The starting design is an 85-residue helical minibinder that lays its third helix across strands and loops of its target, a glyoxalase/fosfomycin resistance/dioxygenase domain-containing protein. All structures and binding outcomes described here are computational predictions rather than measurements.

Target sequence: MKNAVNWFEIPATNYERAKKFYGTMLGIAITDMHMPNVKYGMFPYDNDNNGVGGGIVEMEGAKPSANGITLYLNAGNDLNDPLGRVESAGGKILMPKTDIGENGYMAQLMDTEGNRIALHSWN

Starting binder sequence: SSFLNTPAELEQLRRRIALVRKLAEEQGVPEAELQRMIEALRTNPAAFFLMGYFLPAYRKEGAGDPERAREIARMGIEVLRKLLQ

Here is the predicted structure of the unmutated complex.
Amino acid sequence: MKNAVNWFEIPATNYERAKKFYGTMLGIAITDMHMPNVKYGMFPYDNDNNGVGGGIVEMEGAKPSANGITLYLNAGNDLNDPLGRVESAGGKILMPKTDIGENGYMAQLMDTEGNRIALHSWN
Amino acid sequence: SSFLNTPAELEQLRRRIALVRKLAEEQGVPEAELQRMIEALRTNPAAFFLMGYFLPAYRKEGAGDPERAREIARMGIEVLRKLLQ
């Protein structure tokens, strides 16, 4: 098993709102993937180097939660960059940038849909 | 290495390849492009997993409804083309 995760999906109750939030927060292009009965947006990822990708999904049964799995998104070089955009993008900072020792830095936020999401960076 | 390692995953790959061939035929996709789409199913997790949304839709909504089947095919080919860009 090369990776513990093959693919991730972030549930949304309002796809366009979530797409805008993650695109703005992370400074990335979320790609619309029109599918039957599913509003879906794909995060960019490096497939050529076994990167793990995922999407934002609005569909029957996909329910946001603050009490589930903690997803640690790749915040790039310094998570203060995306974290600094969280509130203006419509989210809420739950834990500011925190030094976790030899494993770098983490932060936690609530997205626009009600999911609790973490960020990780090495600087 | 590859995310497709179990017999069950390989069977799901065969189902997705069969689906993509049908969608491509309906949409007039050139053979060279079709082969790139099929290779993406083996090598790109986005292609593999997203086509899973199309399997039940094509079977359930497209059966006996040619207009819906064509719409689903158009959507599926568009998804695959975006992944190949």

The start of helix 3 and the residues just before it meet target Trp7, Tyr45 and Asn47. The rest of that helix crosses a largely nonpolar surface that includes target Met33, Met35, Pro36 and Tyr40, while helix 4 lies along the target loop from Asp32 to Pro36. Each trial makes one mutation in the current lead, initially this design.

The first trial sets F54L, in helix 3, against the starting design: predicted binding is about equivalent. Leucine rests against target Met35 and Pro36 as phenylalanine does, although binder Met75 loses touch with target His34. An aromatic ring appears unnecessary here, but the lead stays unchanged.

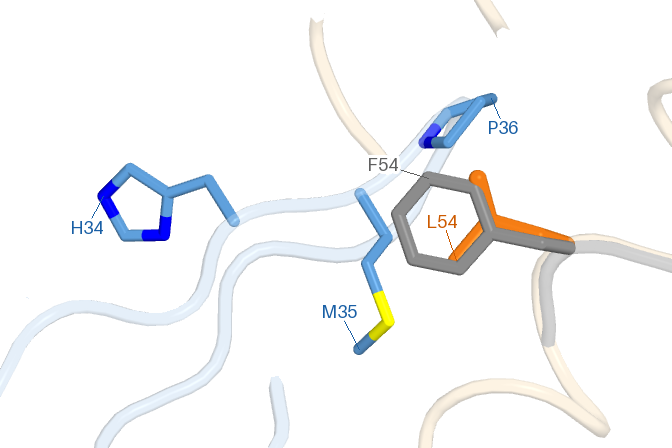
F54L beside target His34, Met35 and Pro36, with the old side chain gray, the new one orange and target residues blue. In every panel, a dashed line is a polar contact in that particular model; only those that persist from model to model count as bonds in the text.

P45R, at the start of helix 3, is worth a look because it improves predicted binding. Proline offers only packing against target Trp7 and Tyr45. Arginine keeps this, reaches Val52, and hydrogen-bonds to Asn50 and the backbone of Asn6 and Gly51, with further backbone hydrogen bonds involving Tyr45 and Asn47. A long side chain rich in donors probably suits these polar target loops. This becomes the current lead.

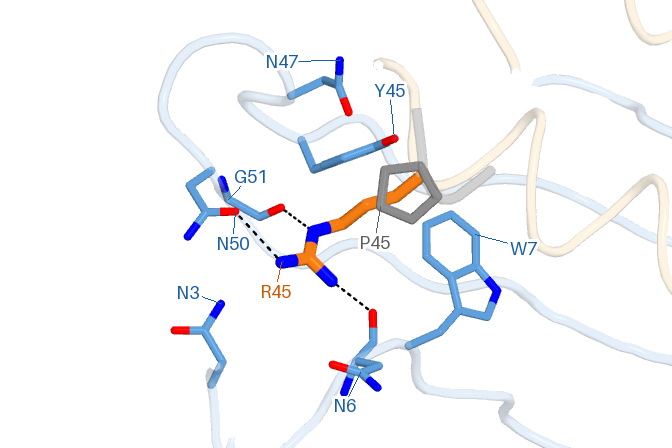
P45R with target Asn6, Trp7, Tyr45, Asn47, Asn50 and Gly51.

Carrying L83A in helix 4, the binder forms a stronger modelled interaction than the current lead does. Leucine lies against target Met33 and Met42, whereas alanine only grazes Met33, and binder Lys82 gains contact with target Thr31. The smaller residue may let the helix settle better, though the contacts do not clearly explain the gain. The mutation is kept.

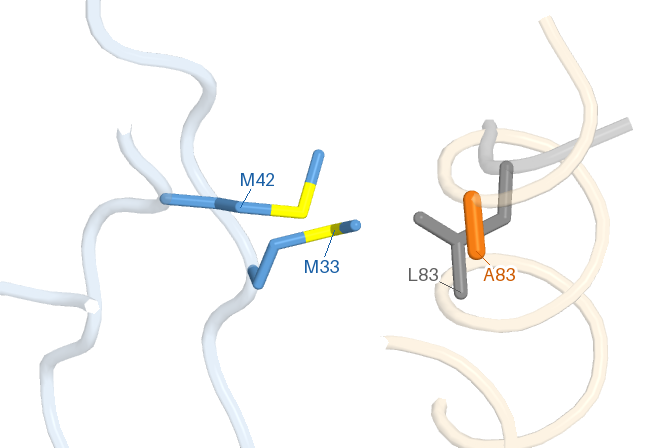
L83A with target Met33 and Met42.

In this binder, Y53F in helix 3 reduces predicted binding. Both rings sit against target Met35, Val38, Tyr40 and Met59, but only tyrosine hydrogen-bonds to Glu9, on a target strand. The hydroxyl seems to matter as a partner for that carboxylate, and Tyr53 stays.

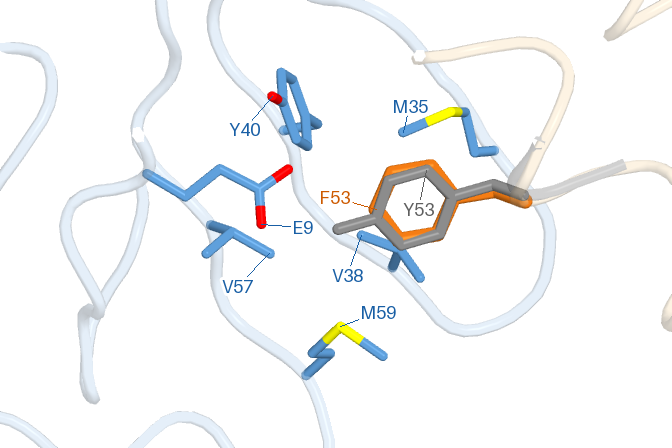
Y53F among target Glu9, Met35, Val38, Tyr40 and Met59.

Binding after G52R, also in helix 3, is predicted to be stronger. Glycine makes no lasting contact, while arginine forms a salt bridge with target Glu9, the likely source of the gain. Elsewhere, binder Val79 picks up target Met35, and binder Lys82 lets go of target Thr31. G52R joins P45R and L83A in the current lead.

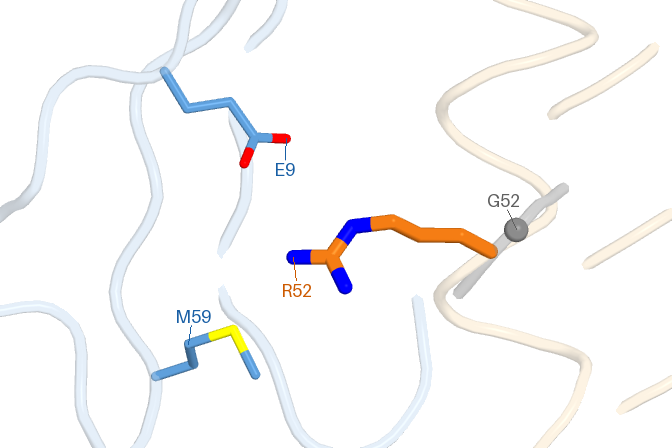
G52R with target Glu9 and Met59.

Y53D against the current lead: weaker predicted binding. Of tyrosine's target partners, aspartate keeps only Met35, which in turn loses contact with binder Val79. The loss of ring packing and the hydrogen bond probably accounts for this, perhaps with repulsion from target Glu9. Tyrosine is retained.

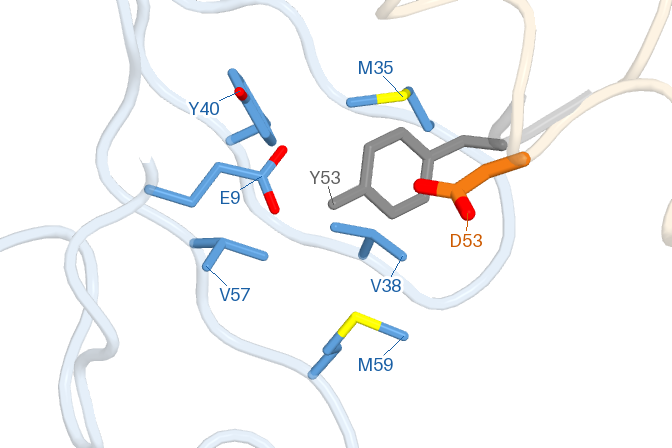
Y53D among target Glu9, Met35, Val38, Tyr40 and Met59.

N5S, in the binder's opening loop, hardly moves computed binding. Neither asparagine nor serine engages the target steadily, and the mutation is not kept.

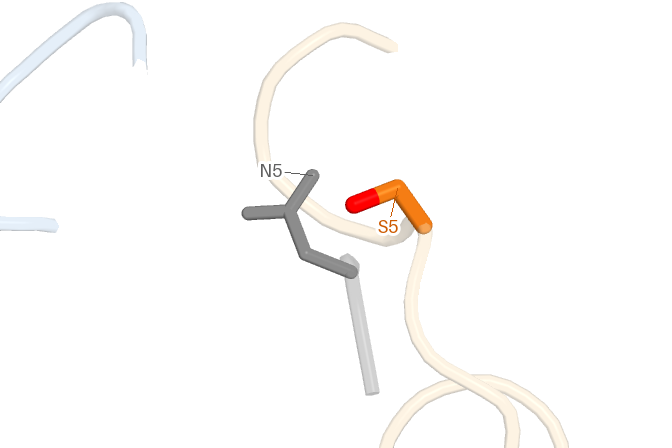
N5S, with no target residue near enough to show.

Carrying G28E, the binder is expected to roughly match the current lead. This loop position lies away from the target, so the added charge finds no partner there. Glycine remains.

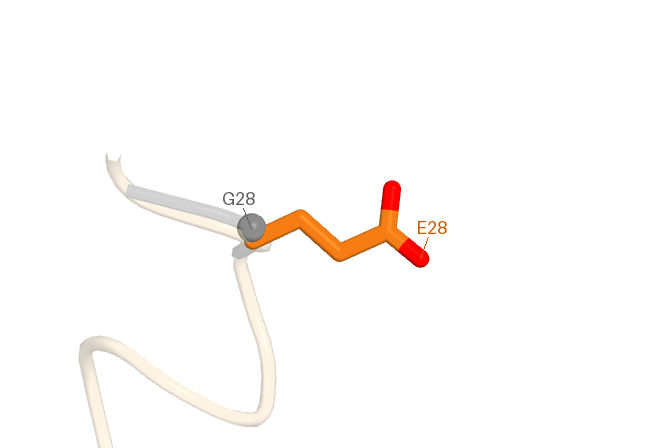
G28E, with no target residue in range.

The mutation E9Q, in the binder's first helix, does not appreciably alter predicted binding. Acid and amide alike merely brush target Asn6, suggesting that charge matters little at this edge. The lead is unchanged.

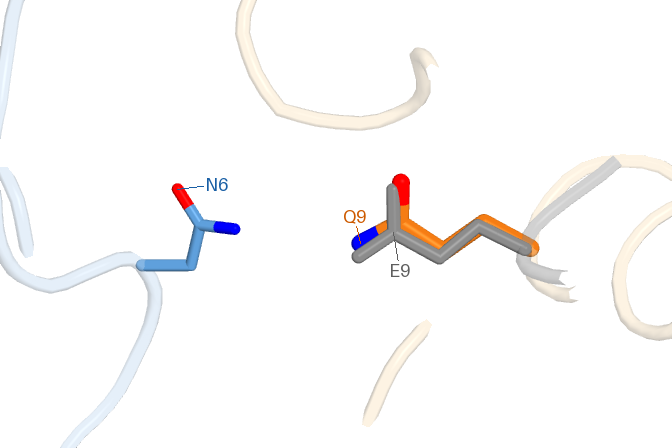
Binder mutation E9Q near target Asn6.

Binding after N44W, in the loop before helix 3, is predicted to be far weaker. Asparagine hydrogen-bonds to target Tyr45 and touches Asn47, while tryptophan leans on target Trp7 instead. Binder Thr43 and Arg45 lose their backbone hydrogen bonds with target Asn47, and Arg45 also loses its bond to the target's Asn6 backbone. New contacts, from binder Phe48 to target Trp7 and binder Phe49 to target Met33 and Met35, do not compensate. The bulky ring appears to shift the binder off its polar network, and Asn44 stays.

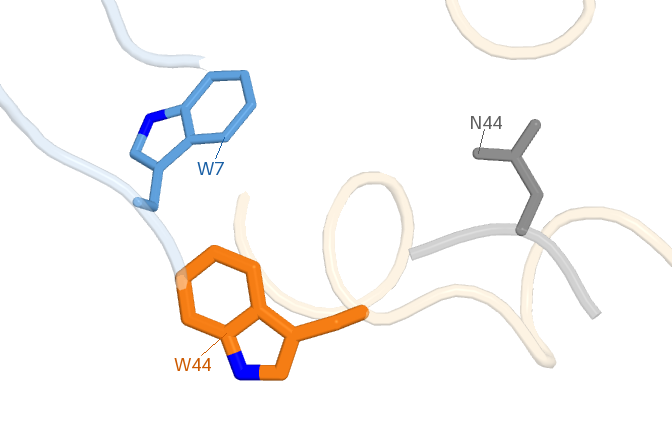
N44W near target Trp7, with the old binder laid onto the new pose.

F49H, in helix 3, compared with the current lead: weaker in the prediction. Phenylalanine contacts target Asn6 and Trp7, but histidine reaches only Trp7. The smaller, more polar ring probably covers this patch less well, and it is set aside.

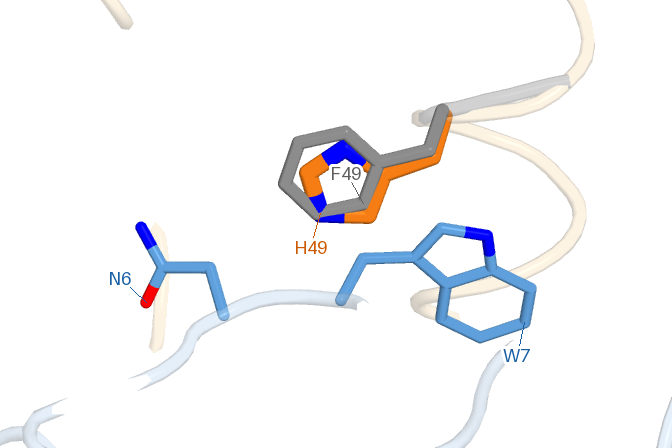
F49H with target Asn6 and Trp7.

Q35E, in helix 2, is worth a look because it adds a charge with little effect on modelled binding. Neither residue has a stable target contact, and the lead keeps glutamine.

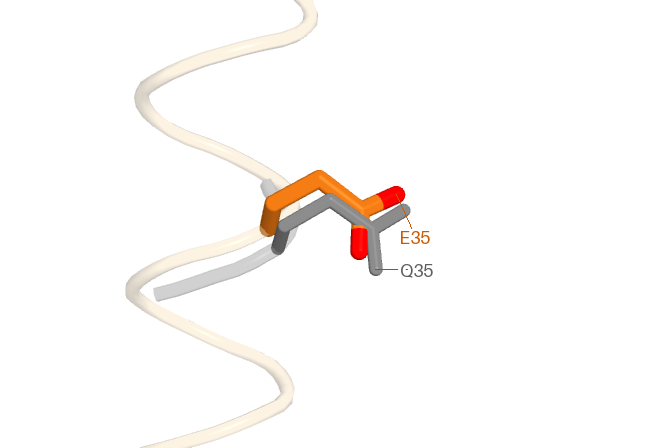
Q35E, with no target residue close by.

With S2F in its opening loop, the binder forms a predicted interaction about equal to that of the current lead. Serine's hydrogen bond to target Asn50 gives way to glancing contact with Asn6 and Asn50, so that bond seems to contribute little. Serine stays.

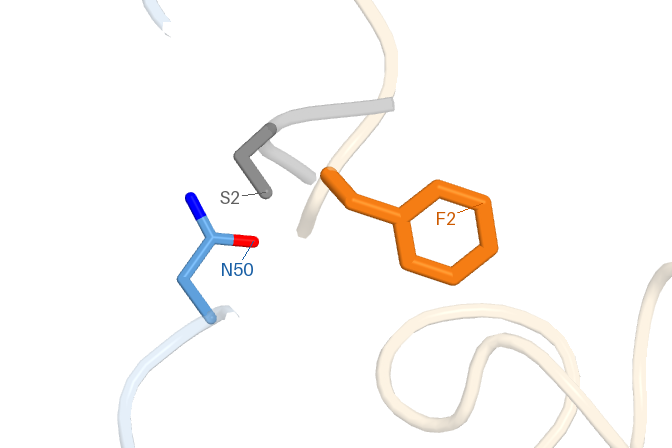
S2F near target Asn50.

In this binder, P66E leaves computed binding essentially unaltered. This part of helix 4 stands clear of the target with either residue, and the mutation is not adopted.

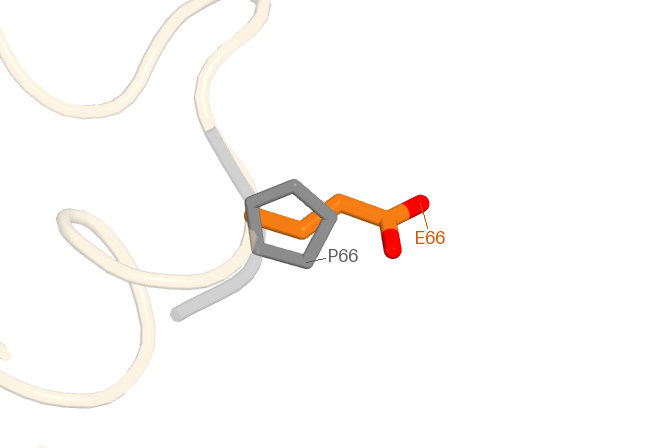
P66E, with no target residue near enough to draw.

Predicted binding after R45L is far weaker. Leucine preserves packing against target Trp7 and Tyr45, but gives up Val52 and the hydrogen bonds to Asn6, Asn47, Asn50 and Gly51. Nonpolar bulk apparently cannot replace arginine's polar reach, so Arg45 remains.

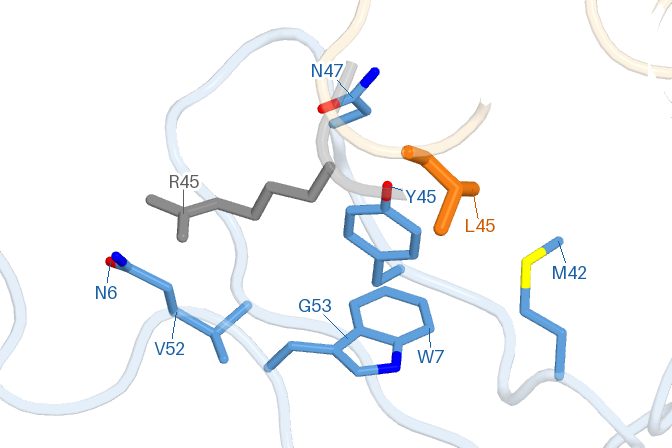
R45L with target Asn6, Trp7, Tyr45, Asn47 and Val52.

F49L against the current lead: weaker modelled binding. Like histidine, leucine holds target Trp7 and loses Asn6, although binder Lys82 regains target Thr31. Since a polar ring and an aliphatic chain both fall short, phenylalanine's broad, flat face is probably what counts. Phe49 is retained.

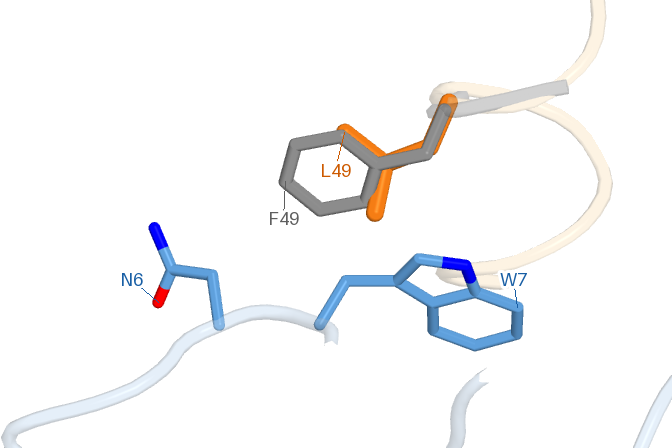
F49L with target Asn6 and Trp7.

R45H is worth a look because it greatly impairs predicted binding. Histidine touches target Trp7, Met42 and Tyr45 and hydrogen-bonds to Tyr45, but lacks arginine's wider network. Binder Thr43 and Asn44 also lose their original contacts, while Asn44 gains a backbone hydrogen bond with target Asn47 and binder Phe48 meets target Trp7 and Glu9. Histidine seems too short to span the target loops, and the lead keeps arginine.

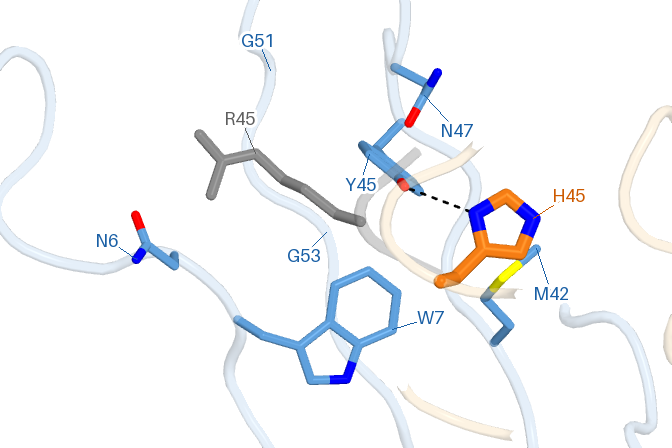
R45H with target Asn6, Trp7, Met42, Tyr45, Asn47 and Gly51.

Carrying A46V in helix 3, the binder forms a far weaker predicted interaction than the current lead does. Valine keeps alanine's contacts with target Trp7 and Tyr45 and adds Met42, but binder Asn44 loses its hydrogen bond to target Tyr45. The branched side chain may crowd a snug site, and it is also less suited to a helix. Alanine stays.

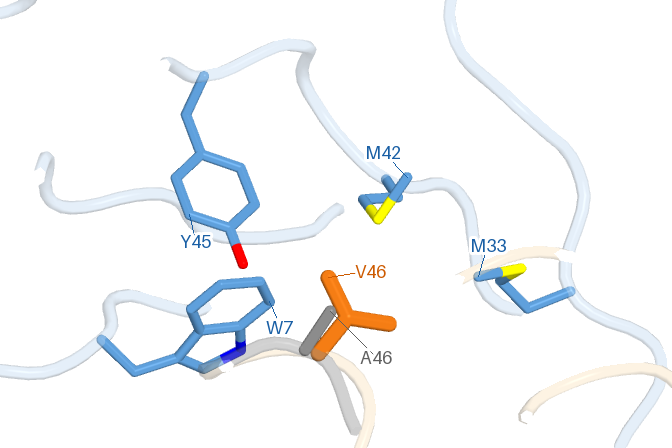
A46V among target Trp7, Met33, Met42 and Tyr45.

In this binder, S2R makes no clear difference to expected binding. Arginine lies against target Asn50 without serine's hydrogen bond, again suggesting a tolerant position. It is not carried forward.

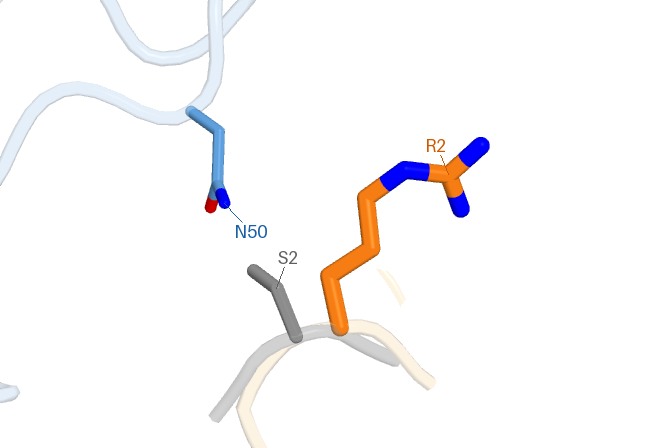
S2R near target Asn50.

The best design combines P45R, L83A and G52R. Its interface is modelled with confidence, and its predicted binding is far better than that of the starting design.

Final binder sequence: SSFLNTPAELEQLRRRIALVRKLAEEQGVPEAELQRMIEALRTNRAAFFLMRYFLPAYRKEGAGDPERAREIARMGIEVLRKALQ

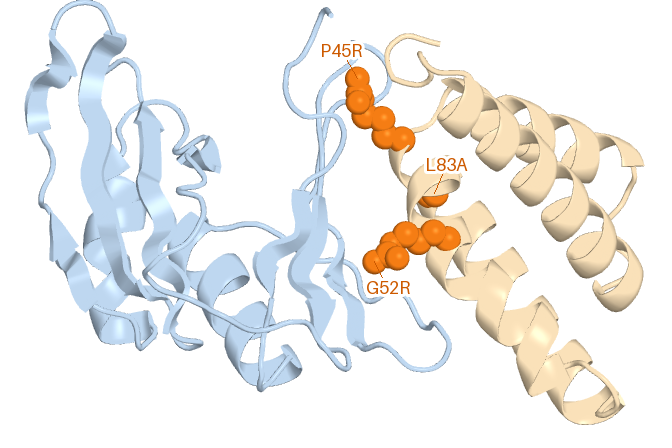
The final complex, with the target pale blue, the binder pale orange and the side chains changed by P45R, G52R and L83A as orange spheres.

For this target, the predictions favor a binder anchored by helix 3 and the loop before it. Binder Asn44 and Arg45 supply hydrogen bonds to the target loops around Trp7 and Tyr45, with a small alanine beside them at position 46. Binder Phe49 covers target Asn6 and Trp7, while Arg52 and Tyr53 offer target Glu9 a positive charge and a hydroxyl. Nonpolar side chains line the target's methionine-rich surface, where leucine serves about as well as phenylalanine at binder position 54 and alanine is preferred to leucine at 83.

The predictions disfavor bulk at binder positions 44 and 46, shorter replacements for Arg45, smaller side chains at 49, and loss of the hydroxyl or ring at 53. Mutations at the fringe or away from the interface change little, and added packing is a poor trade when it disturbs the hydrogen bonds around the start of helix 3.